The target is a BFN domain-containing protein from Nostocales.

Target sequence: MNNLQKSAFTLVIQPEEKIENRVYIIVNYLAKTYLESQWLITEIDATGLLGNRLTSILNNQENTTISSSDFLQLLQEEGQILDLEATLVKSSQEIITVFIRDGYSVDILGVTELLPVNVLNNCIQVDANLFDTQETEISQPKINVVYQKIA

Starting binder sequence: MRSIAWLRRILPFAKNPEAKAFLRKLIELYEAGKITYKELMRSMIRYRRETGYTSADEKRYEDLYGRR

This is the structural model for those sequences.
């Protein structure tokens, strides 16, 4: 299958659902479908053991991946995720990216037709171009400009 | 250029005026091409760690206290 078409879903806010639990459901389902797969961590801001471990993975210059089984174990630990970008990779192919944004939204991008209706419960389909992860540089100001406090 | 549509979706829920102004500044810089997506994300994370602010926590607490 050489289909490069991406689709995207976003979770409608459910007050009774912890967003970390939805990520667990997604990772758990995909772990059963894609044995020996790895998750590439490209963004993490979180508290607790979950945050400490994923931050260490992100900062490892040689390997920023975690196995699905280790990822599932960490998602059961105490911690709140504020930002996450994790991509399931199988055979050098990016399959699905899961996002948490500002501790608020859960977004899913990729070959989402692989996810059954019960995993996508309370999600709505959105334009995949809203979540394109490929970055194209236009200009590069110095980073210090952005961190200034607004008086 | 990576989409920041998600940031525009959460901006209205940022009730703290200083945090809202900070997020608007990040959007302006990013859309003007003056910062990269990585720089935007690092700035947001640093702001949270220094101030303790997150729009998710503010929205969640407002729903609990503002509706009851």
């Amino acid at each position: 299958m050489n289909n490069l078409q991406k689709s995207a879903f976003t979770l409608v806010i459910q007050p009774e659902e912890k967003i970390e639990n939805r990520v667990y459901i997604i990772v758990n389902y995909l772990a059963k479908t894609y044995l020996e797969s790895q998750w590439l961590i490209t963004e993490i801001d979180a508290t607790g053991l979950l945050g400490n471990r994923l931050t260490s993975i992100l900062n490892n210059q040689e390997n920023t991946t975690i196995s699905s089984s280790d990822f599932l174990q960490l998602l059961q630990e105490e911690g709140q995720i504020l930002d996450l970008e994790a991509t399931l990779v199988k055979s050098s192919q990016e399959i699905i990216t899961v996002f948490i944004r500002d501790g608020y939204s859960v977004d899913i991008l990729g070959v989402t037709e692989l996810l059954p209706v019960n995993v996508l419960n309370n999600c709505i389909q959105v334009d995949a171009n809203l979540f394109d992860t490929q970055e194209t540089e236009i200009s590069q100001p110095k980073i210090n400009v952005v961190y200034q406090k607004i008086a | 250029m990576r989409s920041i549509a998600w940031l525009r979706r959460i901006l209205p829920f940022a009730k703290n005026p200083e945090a809202k102004a900070f997020l608007r500044k990040l959007i302006e810089l990013y859309e003007a091409g003056k910062i990269t997506y990585k720089e935007l994300m690092r700035s947001m994370i640093r702001y949270r760690r220094e101030t303790g602010y997150t729009s998710a926590d503010e929205k969640r607490y407002e729903d609990l206290y503002g509706r009851r």

Every structure and every effect of an edit described here is a computer prediction, not a measurement.

How does R2H alter the binder's interaction with the target? It is predicted to weaken it. The edit swaps a positive arginine in the binder's opening loop for a shorter, mostly neutral histidine. Neither version settles into a reliable pose, so there are no contacts to explain the drop. The starting design remains the reference, the best design so far.

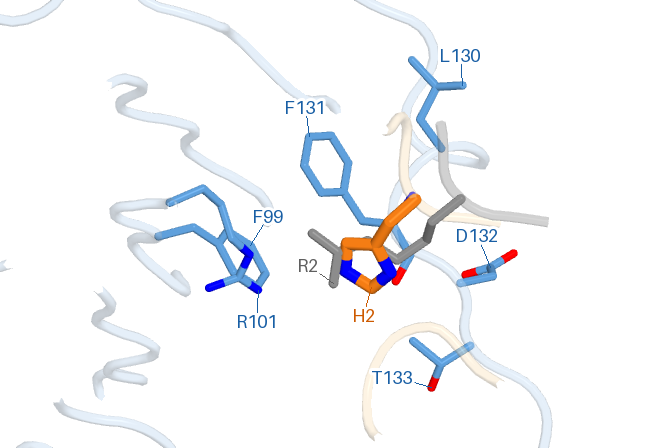
R2H near target R101, L130 and T133, with the old side chain in gray, the new one in orange and target residues in blue. Dashes in these pictures mark polar contacts in a single prediction; the text goes by what most predictions agree on, which may be fewer bonds.

Is the Y47R variant predicted to bind more tightly than the reference? Yes, more tightly. With arginine replacing tyrosine in helix 3, the binder now takes up a defined pose, although R47 makes no consistent contact with the target. Extra positive charge may suit this acidic protein, but the contacts cannot confirm that. Y47R is carried forward.

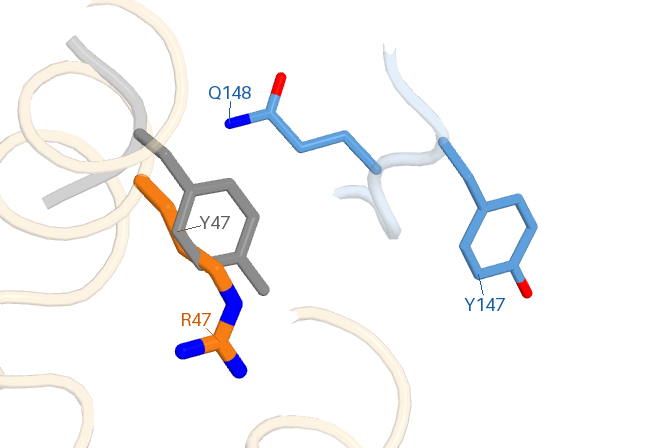
Y47R with target Y147 and Q148.

Should we worry that I35E might wreck binding? Yes, binding is predicted to worsen sharply. I35, in the loop before helix 3, packs against target V145, and with glutamate there the pose becomes uncertain. A charged group is probably a poor partner for a greasy valine. I35 stays.

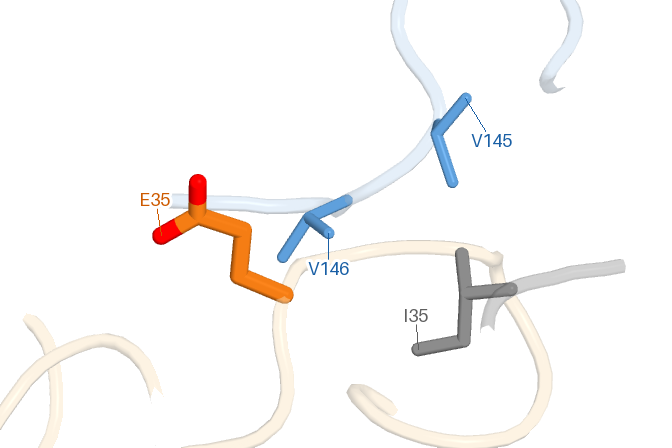
I35E with target V145 and V146.

What does I10Y do to the interaction? It diminishes the predicted interaction. I10, in helix 1, rests against target D102, while the tyrosine variant has no dependable pose. The larger ring may not fit where the compact isoleucine does, and the edit is dropped.

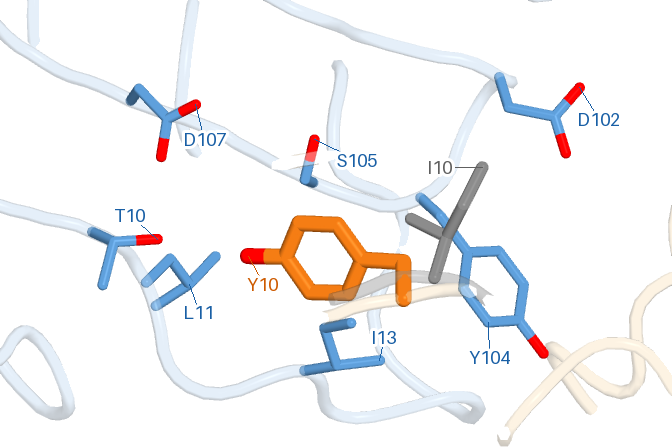
I10Y with target I13, D102 and Y104.

Does the R48K variant hold the target more tightly than the reference? No, less tightly, the prediction says. R48, in helix 3, forms salt bridges with target D45, D83 and D102 and packs against target L82. Lysine keeps the charge, yet the pose is no longer secure. Arginine's broad guanidinium group can probably bridge these acids in a way that a single amino group cannot. R48 stays.

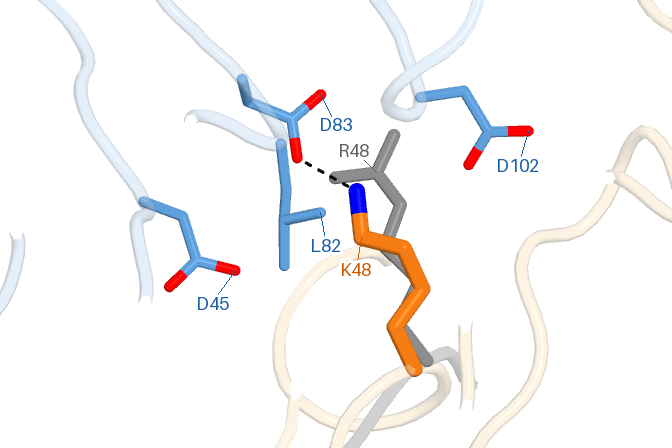
R48K with target D45, L82, D83 and D102.

Is R8Y a threat to binding? No, it is expected to enhance it. Neither the arginine nor the tyrosine at this helix 1 position keeps in contact with the target, but the binder shifts its pose. The benefit appears indirect, and the contacts do not reveal its source. R8Y joins Y47R in the reference.

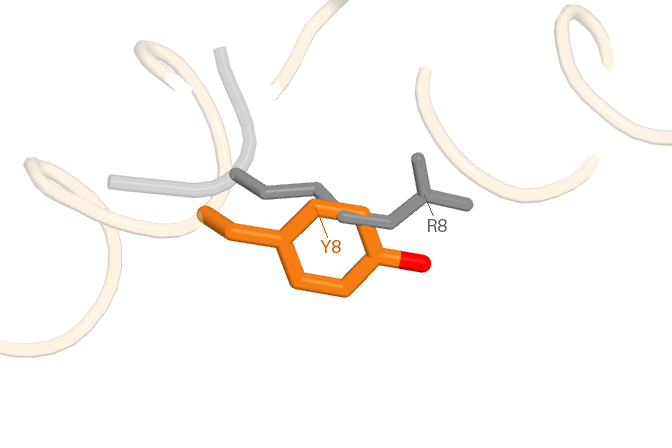
R8Y, with no target residue close enough to be drawn.

How does L64F change the interaction? It leaves the predicted interaction about the same. In the binder's tail loop, leucine and phenylalanine both lie against target E78, so the bigger side chain finds no new partner. The reference keeps L64.

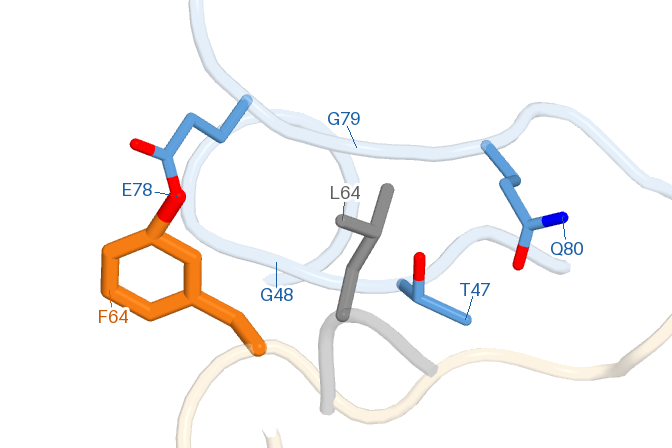
L64F with target T47, G48, E78 and G79.

Does the F22G variant bind more tightly than the reference? No, its predicted binding is far weaker. F22, in helix 2, has no lasting contact with the target, yet the glycine variant loses its defined pose. Removing a large hydrophobic side chain and making the helix more flexible may undermine the binder's own fold. F22 stays.

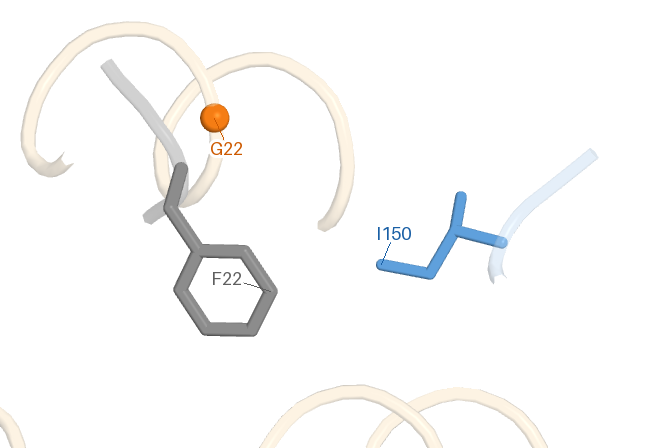
F22G with target I150.

Could R47Y damage binding? Yes, the predicted damage is large. In the current pose, the backbone of R47 hydrogen bonds to target Y147, and restoring the original tyrosine leaves no reliable pose. A backbone bond does not explain a side-chain preference, but the reversal supports the earlier result in favor of arginine, which is kept.

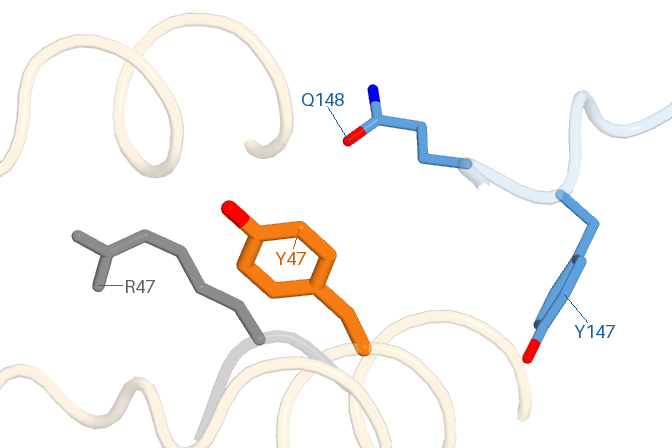
R47Y with target Y147 and Q148.

What does R47F/T54Y/Y65F do to the interaction? It greatly diminishes it in the prediction. Beforehand, R47 has its backbone bond to target Y147, loop residue T54 packs against target D102, and Y65 in the tail grazes target G48 and N52. Afterward, the pose is uncertain. Another aromatic at position 47 is a plausible suspect, but the three effects cannot be separated. None is kept.

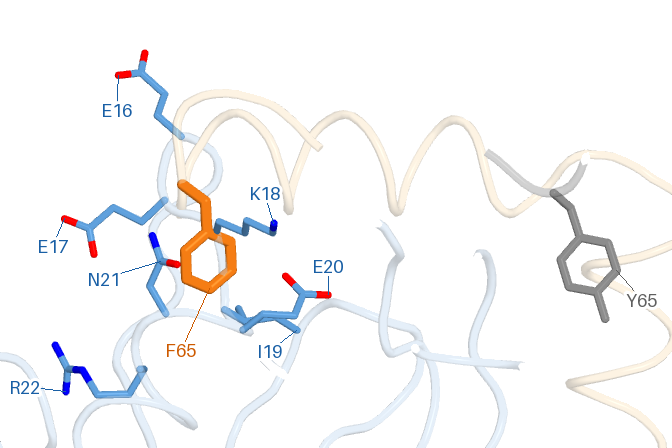
Y65F, one of the three edits, with target E16 through R22.

Is the Y65V variant a tighter binder than the reference? No, it is predicted to bind about as tightly. The smaller valine gives up the tyrosine's faint contacts with target G48 and N52, which suggests that they contribute little. The reference is unchanged.

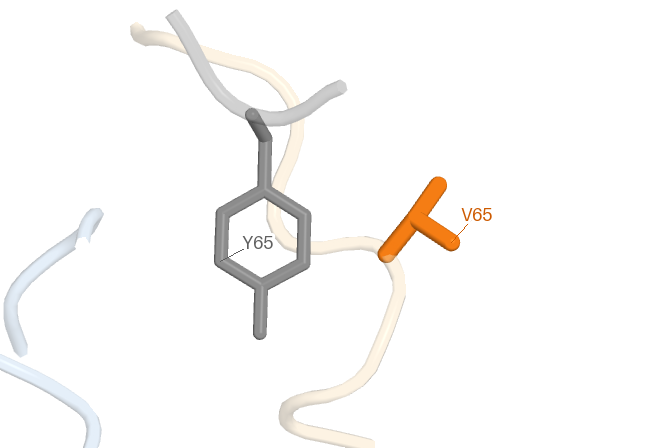
Y65V, with no target residue close enough to be drawn.

Should R49M make us nervous? Yes, binding is predicted to fall steeply. R49, in helix 3, forms a salt bridge with target D45, an acid that its neighbor R48 also engages. Methionine is long and flexible but uncharged, and the variant has no trustworthy pose. The positive charge is probably what matters, and R49 stays.

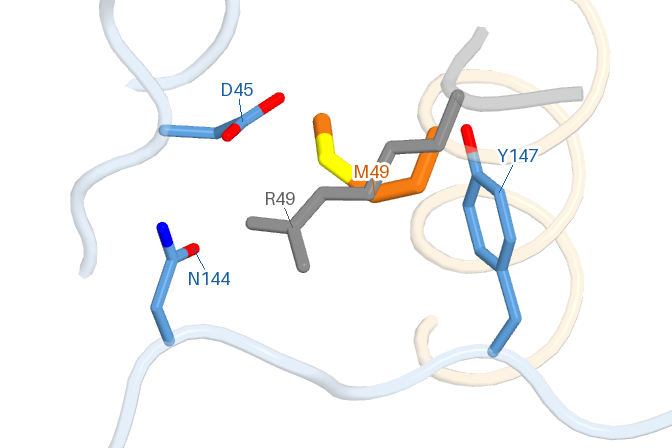
R49M with target D45, N144 and Y147.

How does R46A affect the interaction? The predicted interaction is essentially unaltered. R46, also in helix 3, only brushes target Y147 and Q148. Alanine loses those contacts and the pose shifts, at no clear cost. An arginine without an acidic partner seems far more dispensable than R49, but with nothing gained the edit is not kept.

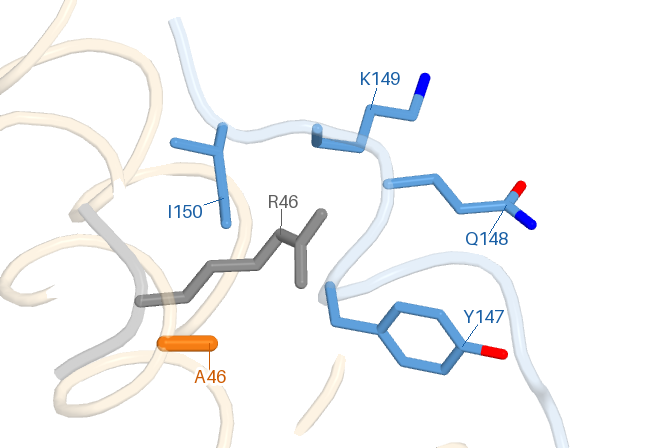
R46A with target Y147 and Q148.

Does the R48H variant bind more tightly than the reference? No, it is predicted to bind much less tightly. The pose that holds R48 against target D45, D83, D102 and L82 gives way to an uncertain one. Histidine is shorter and mostly neutral, so together with the lysine result, this suggests that the site needs both arginine's charge and its shape. R48 stays.

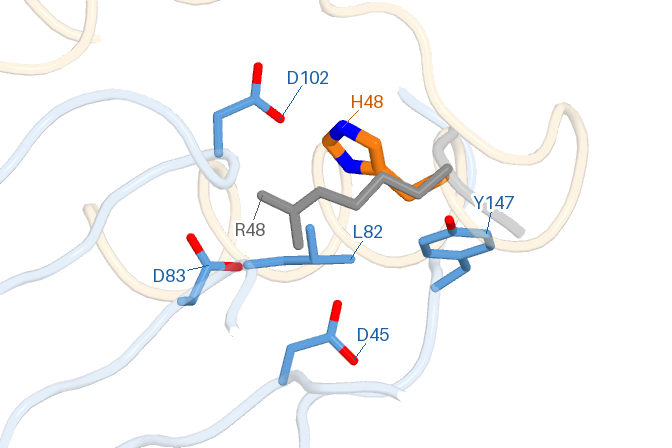
R48H with target D45, L82, D83 and D102.

Is there reason to fear L26F? Yes, predicted binding is much worse. Like F22, L26 sits in helix 2 without a stable target contact, and the variant has no clear pose. The interface does not explain this, though the bulkier ring may disturb the binder's internal packing. L26 stays.

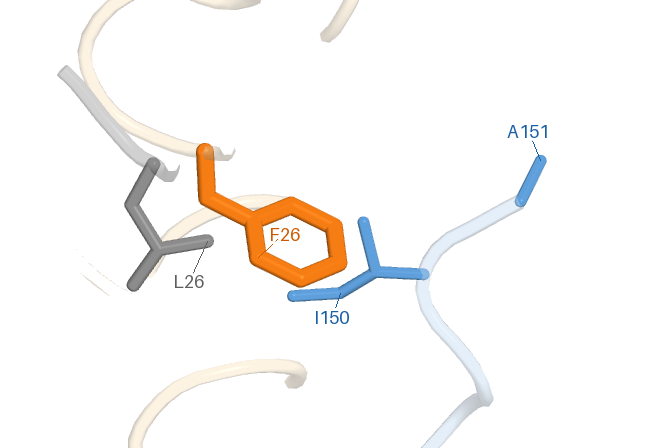
L26F with target I150 and A151.

What effect does W6Q have on the interaction? It is predicted to diminish it. W6, in helix 1, packs against target R101. Glutamine touches target F99 and F131 as well, and the pose shifts. Binder L64 gains packing on target T47 and Y65 a hydrogen bond to target D45, while binder S3 and Y61 lose their packing on target L130 and T47, respectively. Touching more residues need not help, and tryptophan's flat ring may simply suit an arginine better. W6 stays.

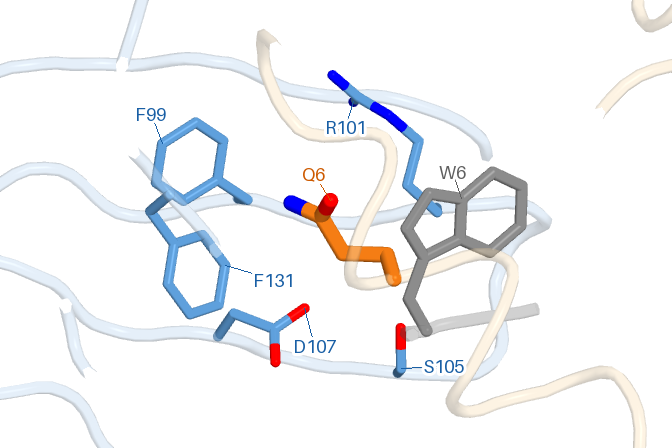
W6Q with target F99, R101 and F131.

Does the F13Y/S55Y/L64F variant bind more tightly than the reference? Yes, far more tightly, according to the prediction. In helix 1, F13 packs against target I13 and Y104, and Y13 keeps only the Y104 contact. Loop position 55 retains its backbone hydrogen bond to target D102, and the new tyrosine also packs against that residue. F64 reaches target T47, G48 and G79 in addition to E78.

The pose shifts, and binder S3, M44 and D57 lose their packing on target L130, D102 and Y104, respectively. The added aromatic surface may give a closer fit, but no single edit can take the credit, and L64F alone made little difference earlier. All three are carried forward.

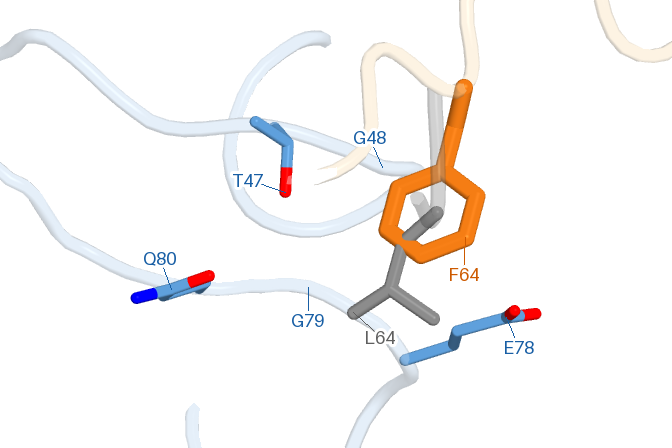
L64F, one of the three edits, with target T47, G48, E78 and G79.

Might Y13M spoil binding? No, it is expected to improve it. Tyrosine and methionine both pack against target Y104, so the contact partner does not account for the gain. Flexible, nonpolar methionine may settle against the ring more comfortably. Y13M is carried forward.

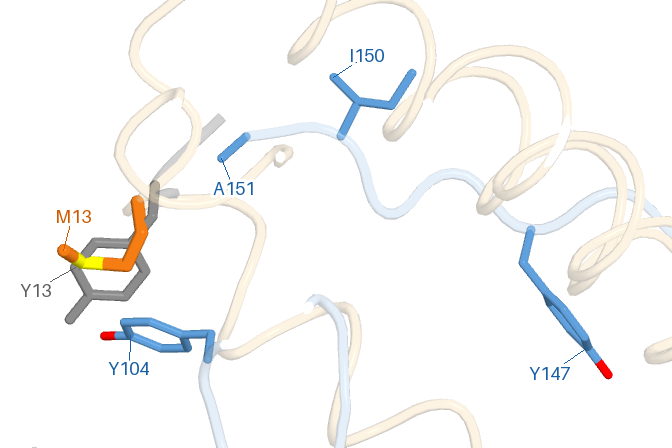
Y13M with target Y104, Y147 and I150.

How does A56R alter the interaction? It makes little predicted difference. In this loop, alanine and arginine both hydrogen bond through their backbone to target D102 and pack against target Y104. The arginine adds no salt bridge, and as the pose shifts, binder M13 loses its contact with target Y104. A56 stays.

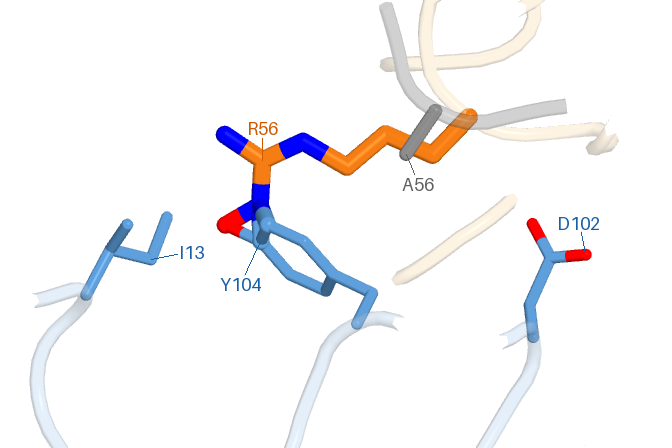
A56R with target I13, D102 and Y104.

The best design overall carries R8Y/F13M/Y47R/S55Y/L64F. It has a confidently modelled interface and is predicted to bind far better than the start.

Final binder sequence: MRSIAWLYRILPMAKNPEAKAFLRKLIELYEAGKITYKELMRSMIRRRRETGYTYADEKRYEDFYGRR

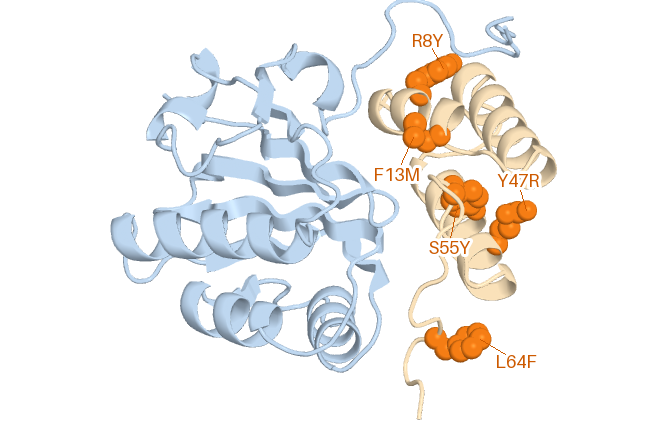
The final complex, with the target in pale blue, the binder in pale orange and the side chains that differ from the start as orange spheres.

For this target, the predictions favor positive charge placed precisely against an acidic cluster. Binder R48 bridges target D45, D83 and D102, and binder R49 reinforces the hold on D45. Binder R2 and R9 add salt bridges to target E85 and D107, although R2 also lies near the like charge of target R101.

Around these, the predictions favor nonpolar and aromatic packing. Binder W6 and I10 lie against target R101, which also hydrogen bonds to binder Y37. Binder M13 meets target Y104, M41 and I45 flank the acidic cluster, and Y61 covers target T47 and L82. The backbones of binder Y55 and A56 hydrogen bond to target D102, so a small side chain suffices at 56. Tyrosine at 8 and arginine at 47 are favored too, though neither makes a steady contact in the final model, while positions 46 and 65 appear tolerant.

The changes the predictions argue against are replacing R48, even with lysine, removing the charge at 49, returning to tyrosine at 47, putting histidine at 2 or an acid at 35, trading W6 for glutamine and enlarging I10. They also favor leaving binder F22 and L26 alone, since residues away from the interface may hold the binding surface in shape.